# Mutations in a minibinder against serine acetyltransferase

The target is serine acetyltransferase from Gammaproteobacteria.

Target sequence: MKFSKIKTLIFSDLYRYTKKKNVKTFFKIFLTNSFFRFQVYLRFSKSNNFLLSFMFRLLKANLGKKVNVQLNYNVPIGYGLYIPHGNVVVNSKAIIGNNCSLLQFASIGAIHNGKSATIGDSVYIGPNVNLVGDINIGSNSVLGAGSVVVKNIACNKVVVGSPGKAIKDVTDKNTYNDNLCDDSWARKLKE

Starting binder sequence: SDDDEDDAFFVSYIARRLRAFHRRTGGGKASPEEFMAFLRRLARDAFREFGEFEEERARRKAS

All structures and outcomes here are computed: a prediction of the interface, not an experiment, decides how each variant ranks.

## M36W/F47G

The M36W/F47G variant ranks lower than the starting design, which remains the baseline. Both positions lie in binder helix 2, where M36 rests against target L59 and N62, and F47 sits among target F26, F27, V40 and F44. The variant cannot be placed reliably on the target. Glycine probably empties a hydrophobic pocket and loosens the helix, although the bulky tryptophan may also contribute.

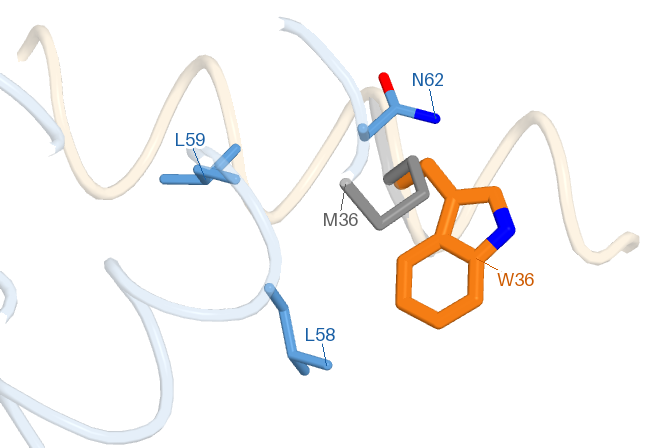
M36W overlaid on the baseline pose, with the old side chain in gray, the new one in orange and target L58, L59 and N62 in blue. Dashes in these pictures mark polar contacts in a single prediction; the description keeps to bonds found in a majority of the models.

## V11I/A43I

V11I/A43I comes out behind in the prediction. In the baseline, V11 in binder helix 1 only grazes target N49, while A43 in helix 2 lies against target F56. The variant's position is uncertain. A larger, branched side chain may not fit at position 43, but the two mutations are not separated here.

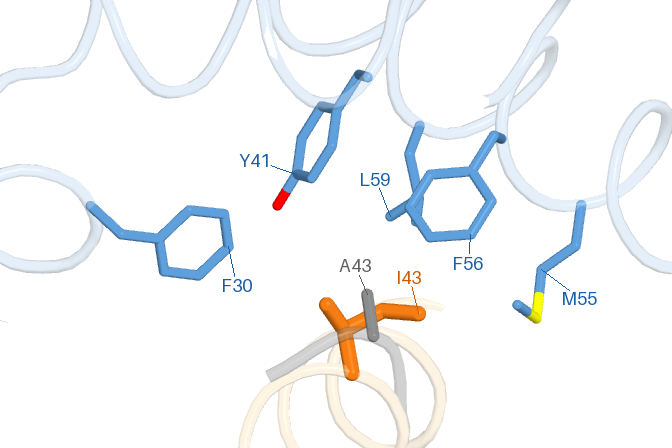
A43I with target F30, Y41, M55, F56 and L59.

## L42V/F47G

With L42V/F47G, the design ranks lower. Valine shortens the helix 2 side chain that meets target M55, and glycine removes the ring facing the target's aromatic cluster. No dependable pose emerges. Both variants containing F47G fall behind, which suggests that the ring matters, though each carries another mutation.

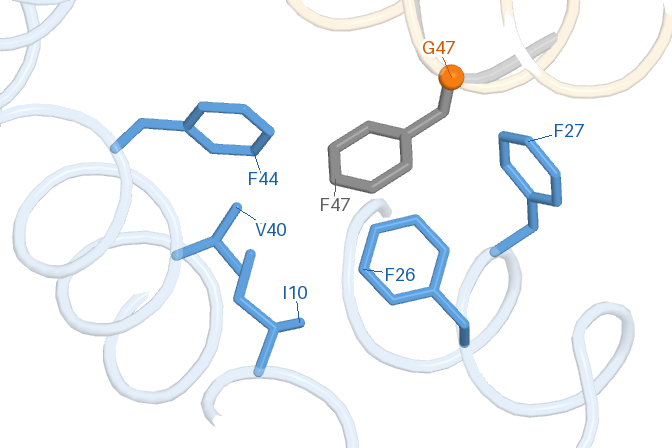
F47G overlaid on the baseline pose, with target I10, F26, F27, V40 and F44.

## F10V

The single mutation F10V ranks lower than the baseline. Binder F10 extends from helix 1 to target F3 and L52, and with valine the complex is no longer modelled with confidence. Valine is hydrophobic but much shorter, so the position probably needs reach as well as nonpolar character.

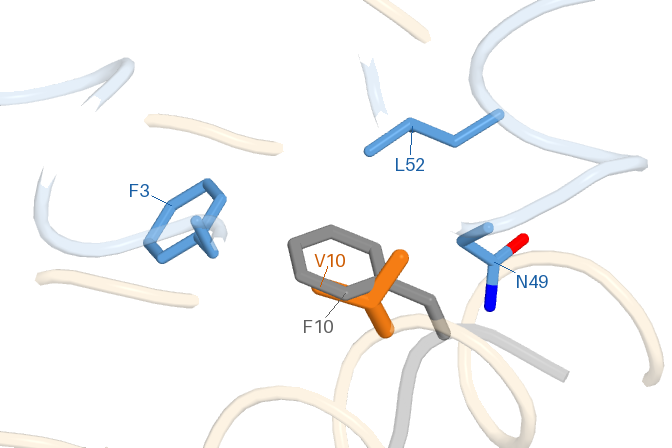
F10V with target F3, N49 and L52.

## D7E/L42Y

D7E/L42Y comes out far ahead in the prediction and becomes the baseline. In helix 1, D7 only brushes target N49, whereas the longer E7 lies against target F3. Binder Y42 meets target M55, as the leucine does.

Elsewhere, binder D6 gains a salt bridge to target K7, binder V11 reaches target L52, and binder D3 shifts from target K2 to S4. Binder A43 and F50 lose contact with target F56 and F3, respectively. Glutamate's extra methylene may help seat helix 1, but this pair alone cannot assign the gain.

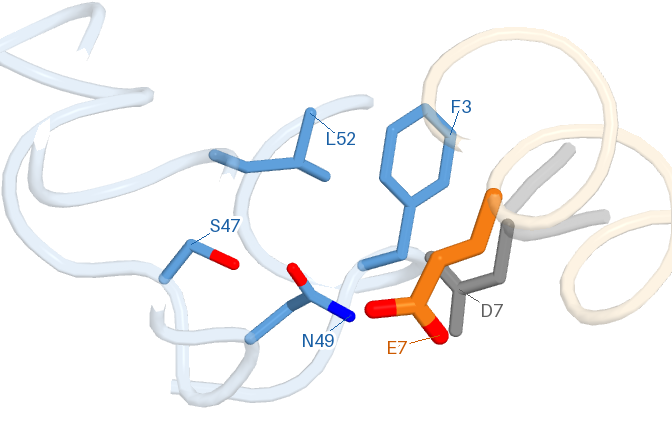
D7E, with the previous binder overlaid on the new pose, beside target F3, S47, N49 and L52.

## F35D/L39A

The F35D/L39A variant ranks far lower. In the baseline's helix 2, L39 covers target M55, L58 and L59, while F35 makes only marginal contact with target L58. The variant has no reliable placement. Alanine likely leaves this hydrophobic patch uncovered, and aspartate brings a charge to its edge, so either could be responsible.

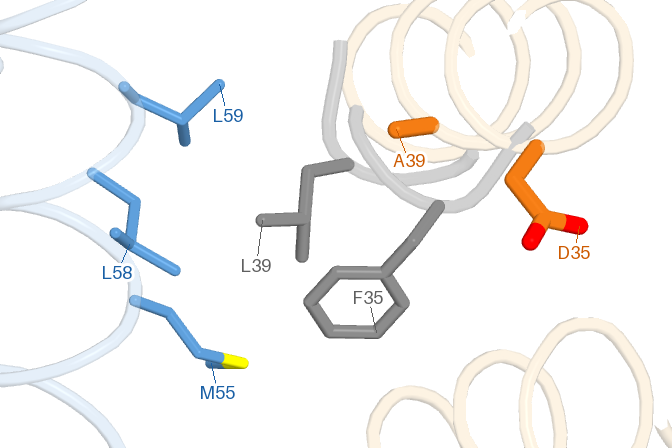
L39A and F35D overlaid on the baseline pose, with target M55, L58 and L59.

## F10E/E54M

F10E/E54M falls far behind in the prediction. In the current baseline, binder F10 contacts target F3 and F44, and E54 in helix 2 forms a salt bridge with target K7. The variant's contacts are uncertain, but glutamate would put a charge among aromatic rings, and methionine cannot form the salt bridge. Given the F10V result, losing the ring is a plausible part of the cost.

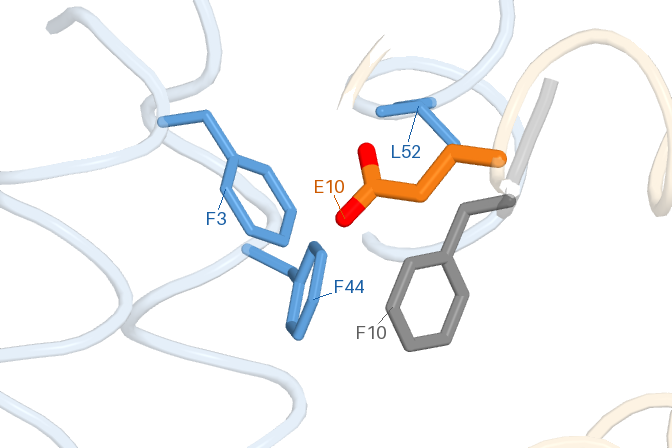
F10E overlaid on the baseline pose, with target F3, F44 and L52.

## R44L/G51A

With R44L/G51A, the design ranks higher, and both helix 2 mutations are carried forward. Binder R44 contacts target L31, while L44 also reaches target F27 and F30. Binder G51 scarcely meets target V23, whereas A51 rests on target F27.

Binder D3 also gains hydrogen bonds to target S4, and binder F10 reaches target F56. Target K7 loses its salt bridge with binder D6 but also the nearby like charge of binder R57, and binder A43 leaves target Y41. Better nonpolar coverage and a helix steadied by alanine are both reasonable explanations.

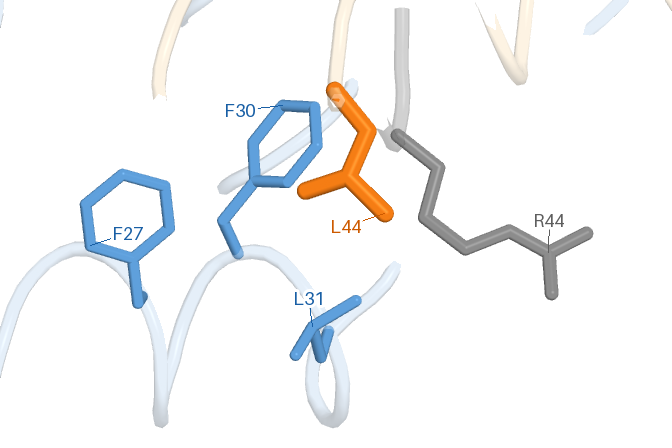
R44L with target F27, F30 and L31.

## D3F/F35L

D3F/F35L ranks far lower than the baseline. Binder D3, near the start of helix 1, hydrogen-bonds to the backbone and side chain of target S4, which a phenyl ring cannot do. Binder F35 only skims target L58. Neither replacement holds a stable target contact, and binder F10 loses target F44, L52 and F56. Helix 1 may be less well seated, although an effect of F35L on the binder's own fold cannot be excluded.

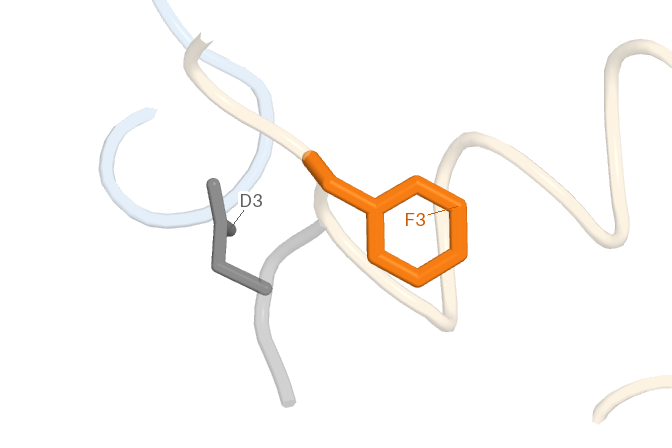
D3F, with the previous binder overlaid on the new pose and no target residue near enough to be drawn.

## D3S/R48K

The D3S/R48K variant comes out about level with the baseline and is not kept. Binder S3 stays against target S4 and retains the hydrogen bond to its backbone, though not to its side chain. In helix 2, K48 lies against target F27, as arginine does. Contacts elsewhere are both gained and lost. Each replacement seems to preserve the essential chemistry: a small polar group at position 3 and a long aliphatic stem at 48.

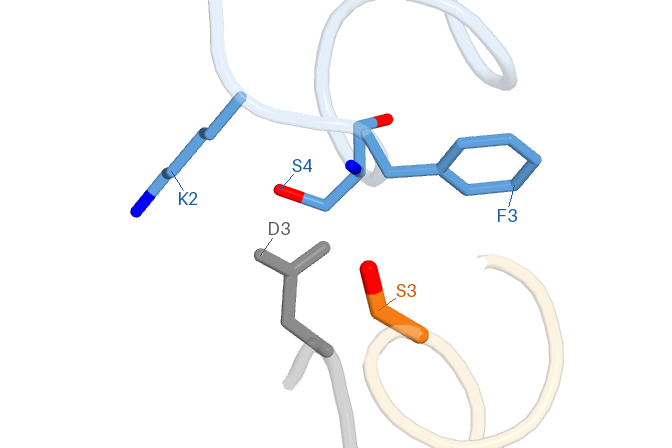
D3S with target K2, F3 and S4.

## V11I/F47H

V11I/F47H comes out far behind. Binder I11 keeps valine's contacts with target N49 and L52. By contrast, binder H47 retains target F26 and F30 but loses F27, V40, F44 and F56. The hydrogen bonds from binder D3 to target S4 also disappear. The smaller, more polar histidine probably suits this hydrophobic pocket poorly, in line with the F47G variants, though V11I is never tested alone.

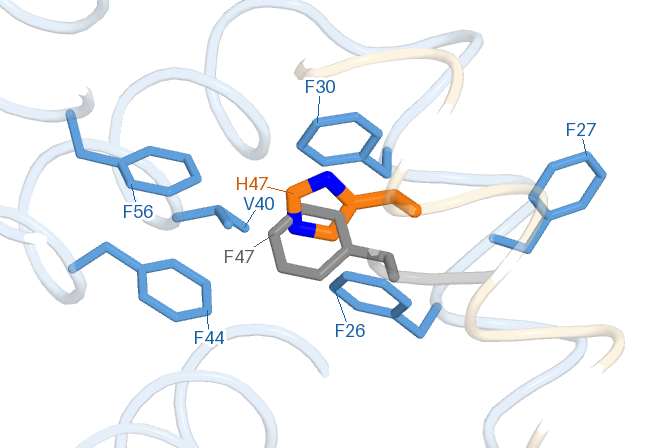
F47H with target F26, F27, F30, V40, F44 and F56.

## V11Y/L44I

V11Y/L44I leaves the ranking essentially unchanged, and the baseline stands. Like valine, binder Y11 contacts target N49 and L52. Binder I44 keeps target L31 but gives up F27 and F30. Elsewhere, binder D3 trades its hydrogen bonds to target S4 for a salt bridge with target K7. Both mutated positions appear tolerant, unless opposing effects cancel.

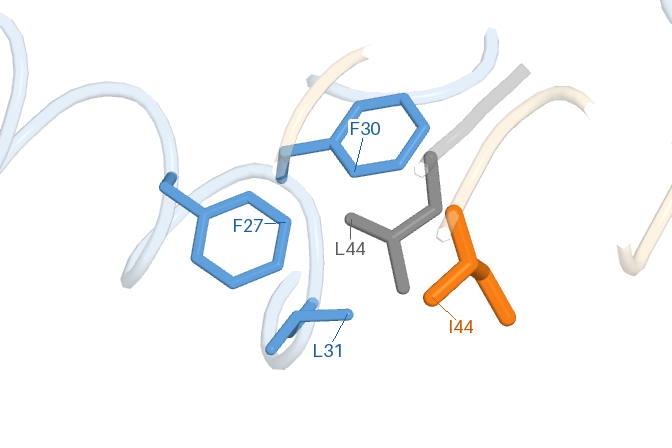
L44I with target F27, F30 and L31.

## Y42L

The single mutation Y42L ranks higher and is carried forward, restoring the starting residue. In the baseline, binder Y42 now makes only glancing contact with target M55, whereas leucine settles against it with no other contact changes. A compact aliphatic side chain seems to fit the methionine better. This also suggests that D7E drives the earlier D7E/L42Y gain, although the surrounding sequence differs.

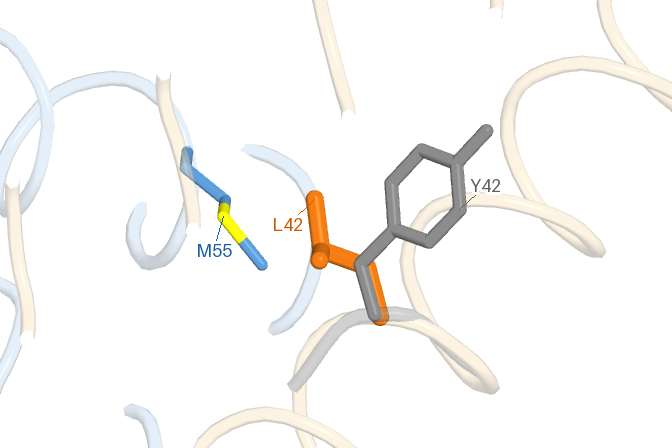
Y42L with target M55.

## L42I/L44Y

With L42I/L44Y, the design comes out behind in the prediction. Binder I42 still meets target M55, but Y44 only grazes target F27, F30 and L31, where leucine fits closely. Binder D3 loses its hydrogen bonds to target S4, and binder F10 loses target F44. Tyrosine's bulk or isoleucine's branching near the backbone may shift the binder.

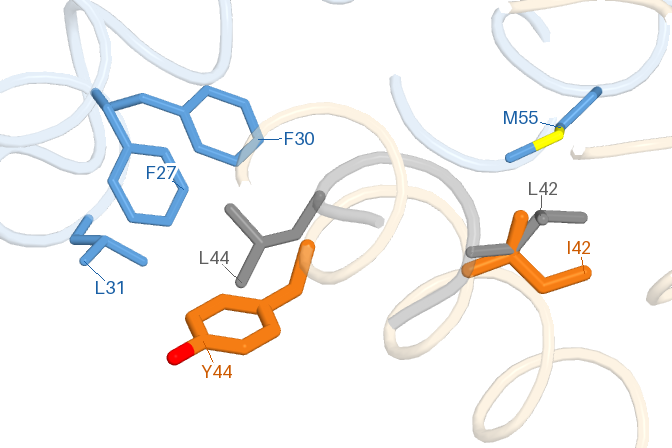
L44Y and L42I with target F27, F30, L31 and M55.

## L44D

L44D ranks about the same as the baseline and is not adopted. The binder exchanges leucine's contacts with target F27, F30 and L31 for a salt bridge to target R37, while binder R40 comes close to that same positive charge. Position 44 apparently lies on a rim where charge pairing can replace nonpolar contact, so the R44L/G51A gain need not come from leucine's packing.

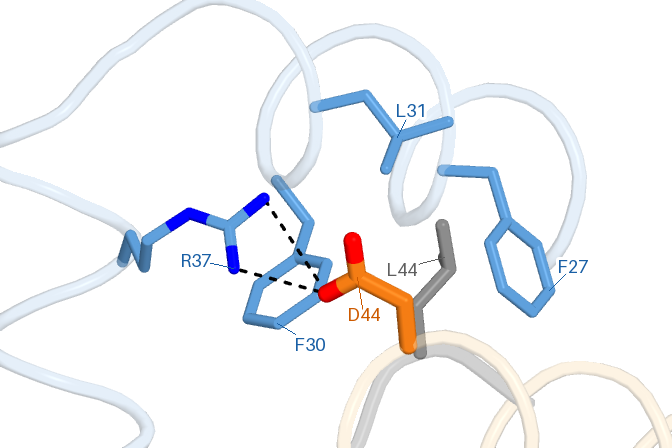
L44D with target F27, F30, L31 and R37.

## The design with D7E/R44L/G51A

The best design overall is the baseline reached with Y42L. It differs from the start by D7E/R44L/G51A, ranks far higher and has a confidently predicted interface.

Final binder sequence: SDDDEDEAFFVSYIARRLRAFHRRTGGGKASPEEFMAFLRRLALDAFREFAEFEEERARRKAS

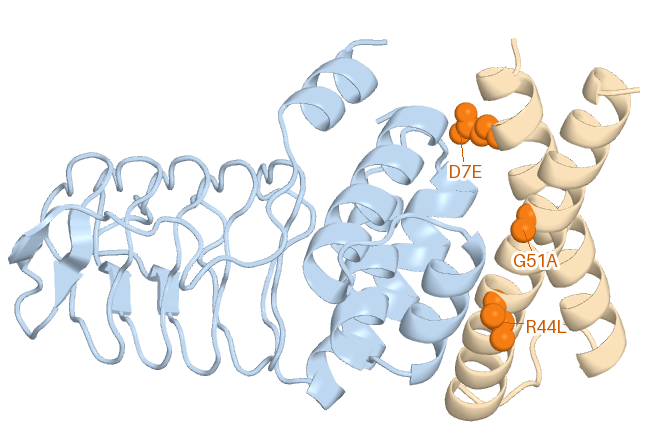
The whole final complex, with the target in pale blue, the binder in pale orange and the side chains that differ from the start as orange spheres.

## What the predictions favor against this target

The predictions favor a hydrophobic binder face built around F47 and F10. F47 fills the pocket formed by target F26, F27, F30, V40, F44 and F56, while F10 meets target F3, F44, L52 and F56. Leucines at binder positions 39 and 42 cover the patch around target M55, and a small alanine at 43 fits against target F56. Single mutations support F10 and L42, whereas the other preferences are inferred from pairs.

Around this core, the favored binder has E7 against target F3, A51 against target F27, a small hydrogen-bonding residue at position 3 beside target S4, and E54 paired with target K7. Binder position 44 accepts leucine, aspartate and apparently isoleucine, and position 48 appears to take arginine or lysine.

The predictions argue against shrinking binder residues 10, 39 or 47, or making 10 or 47 polar. With less certainty, they also disfavor enlarging A43, replacing F35, or placing an aromatic ring at binder position 3 or 44.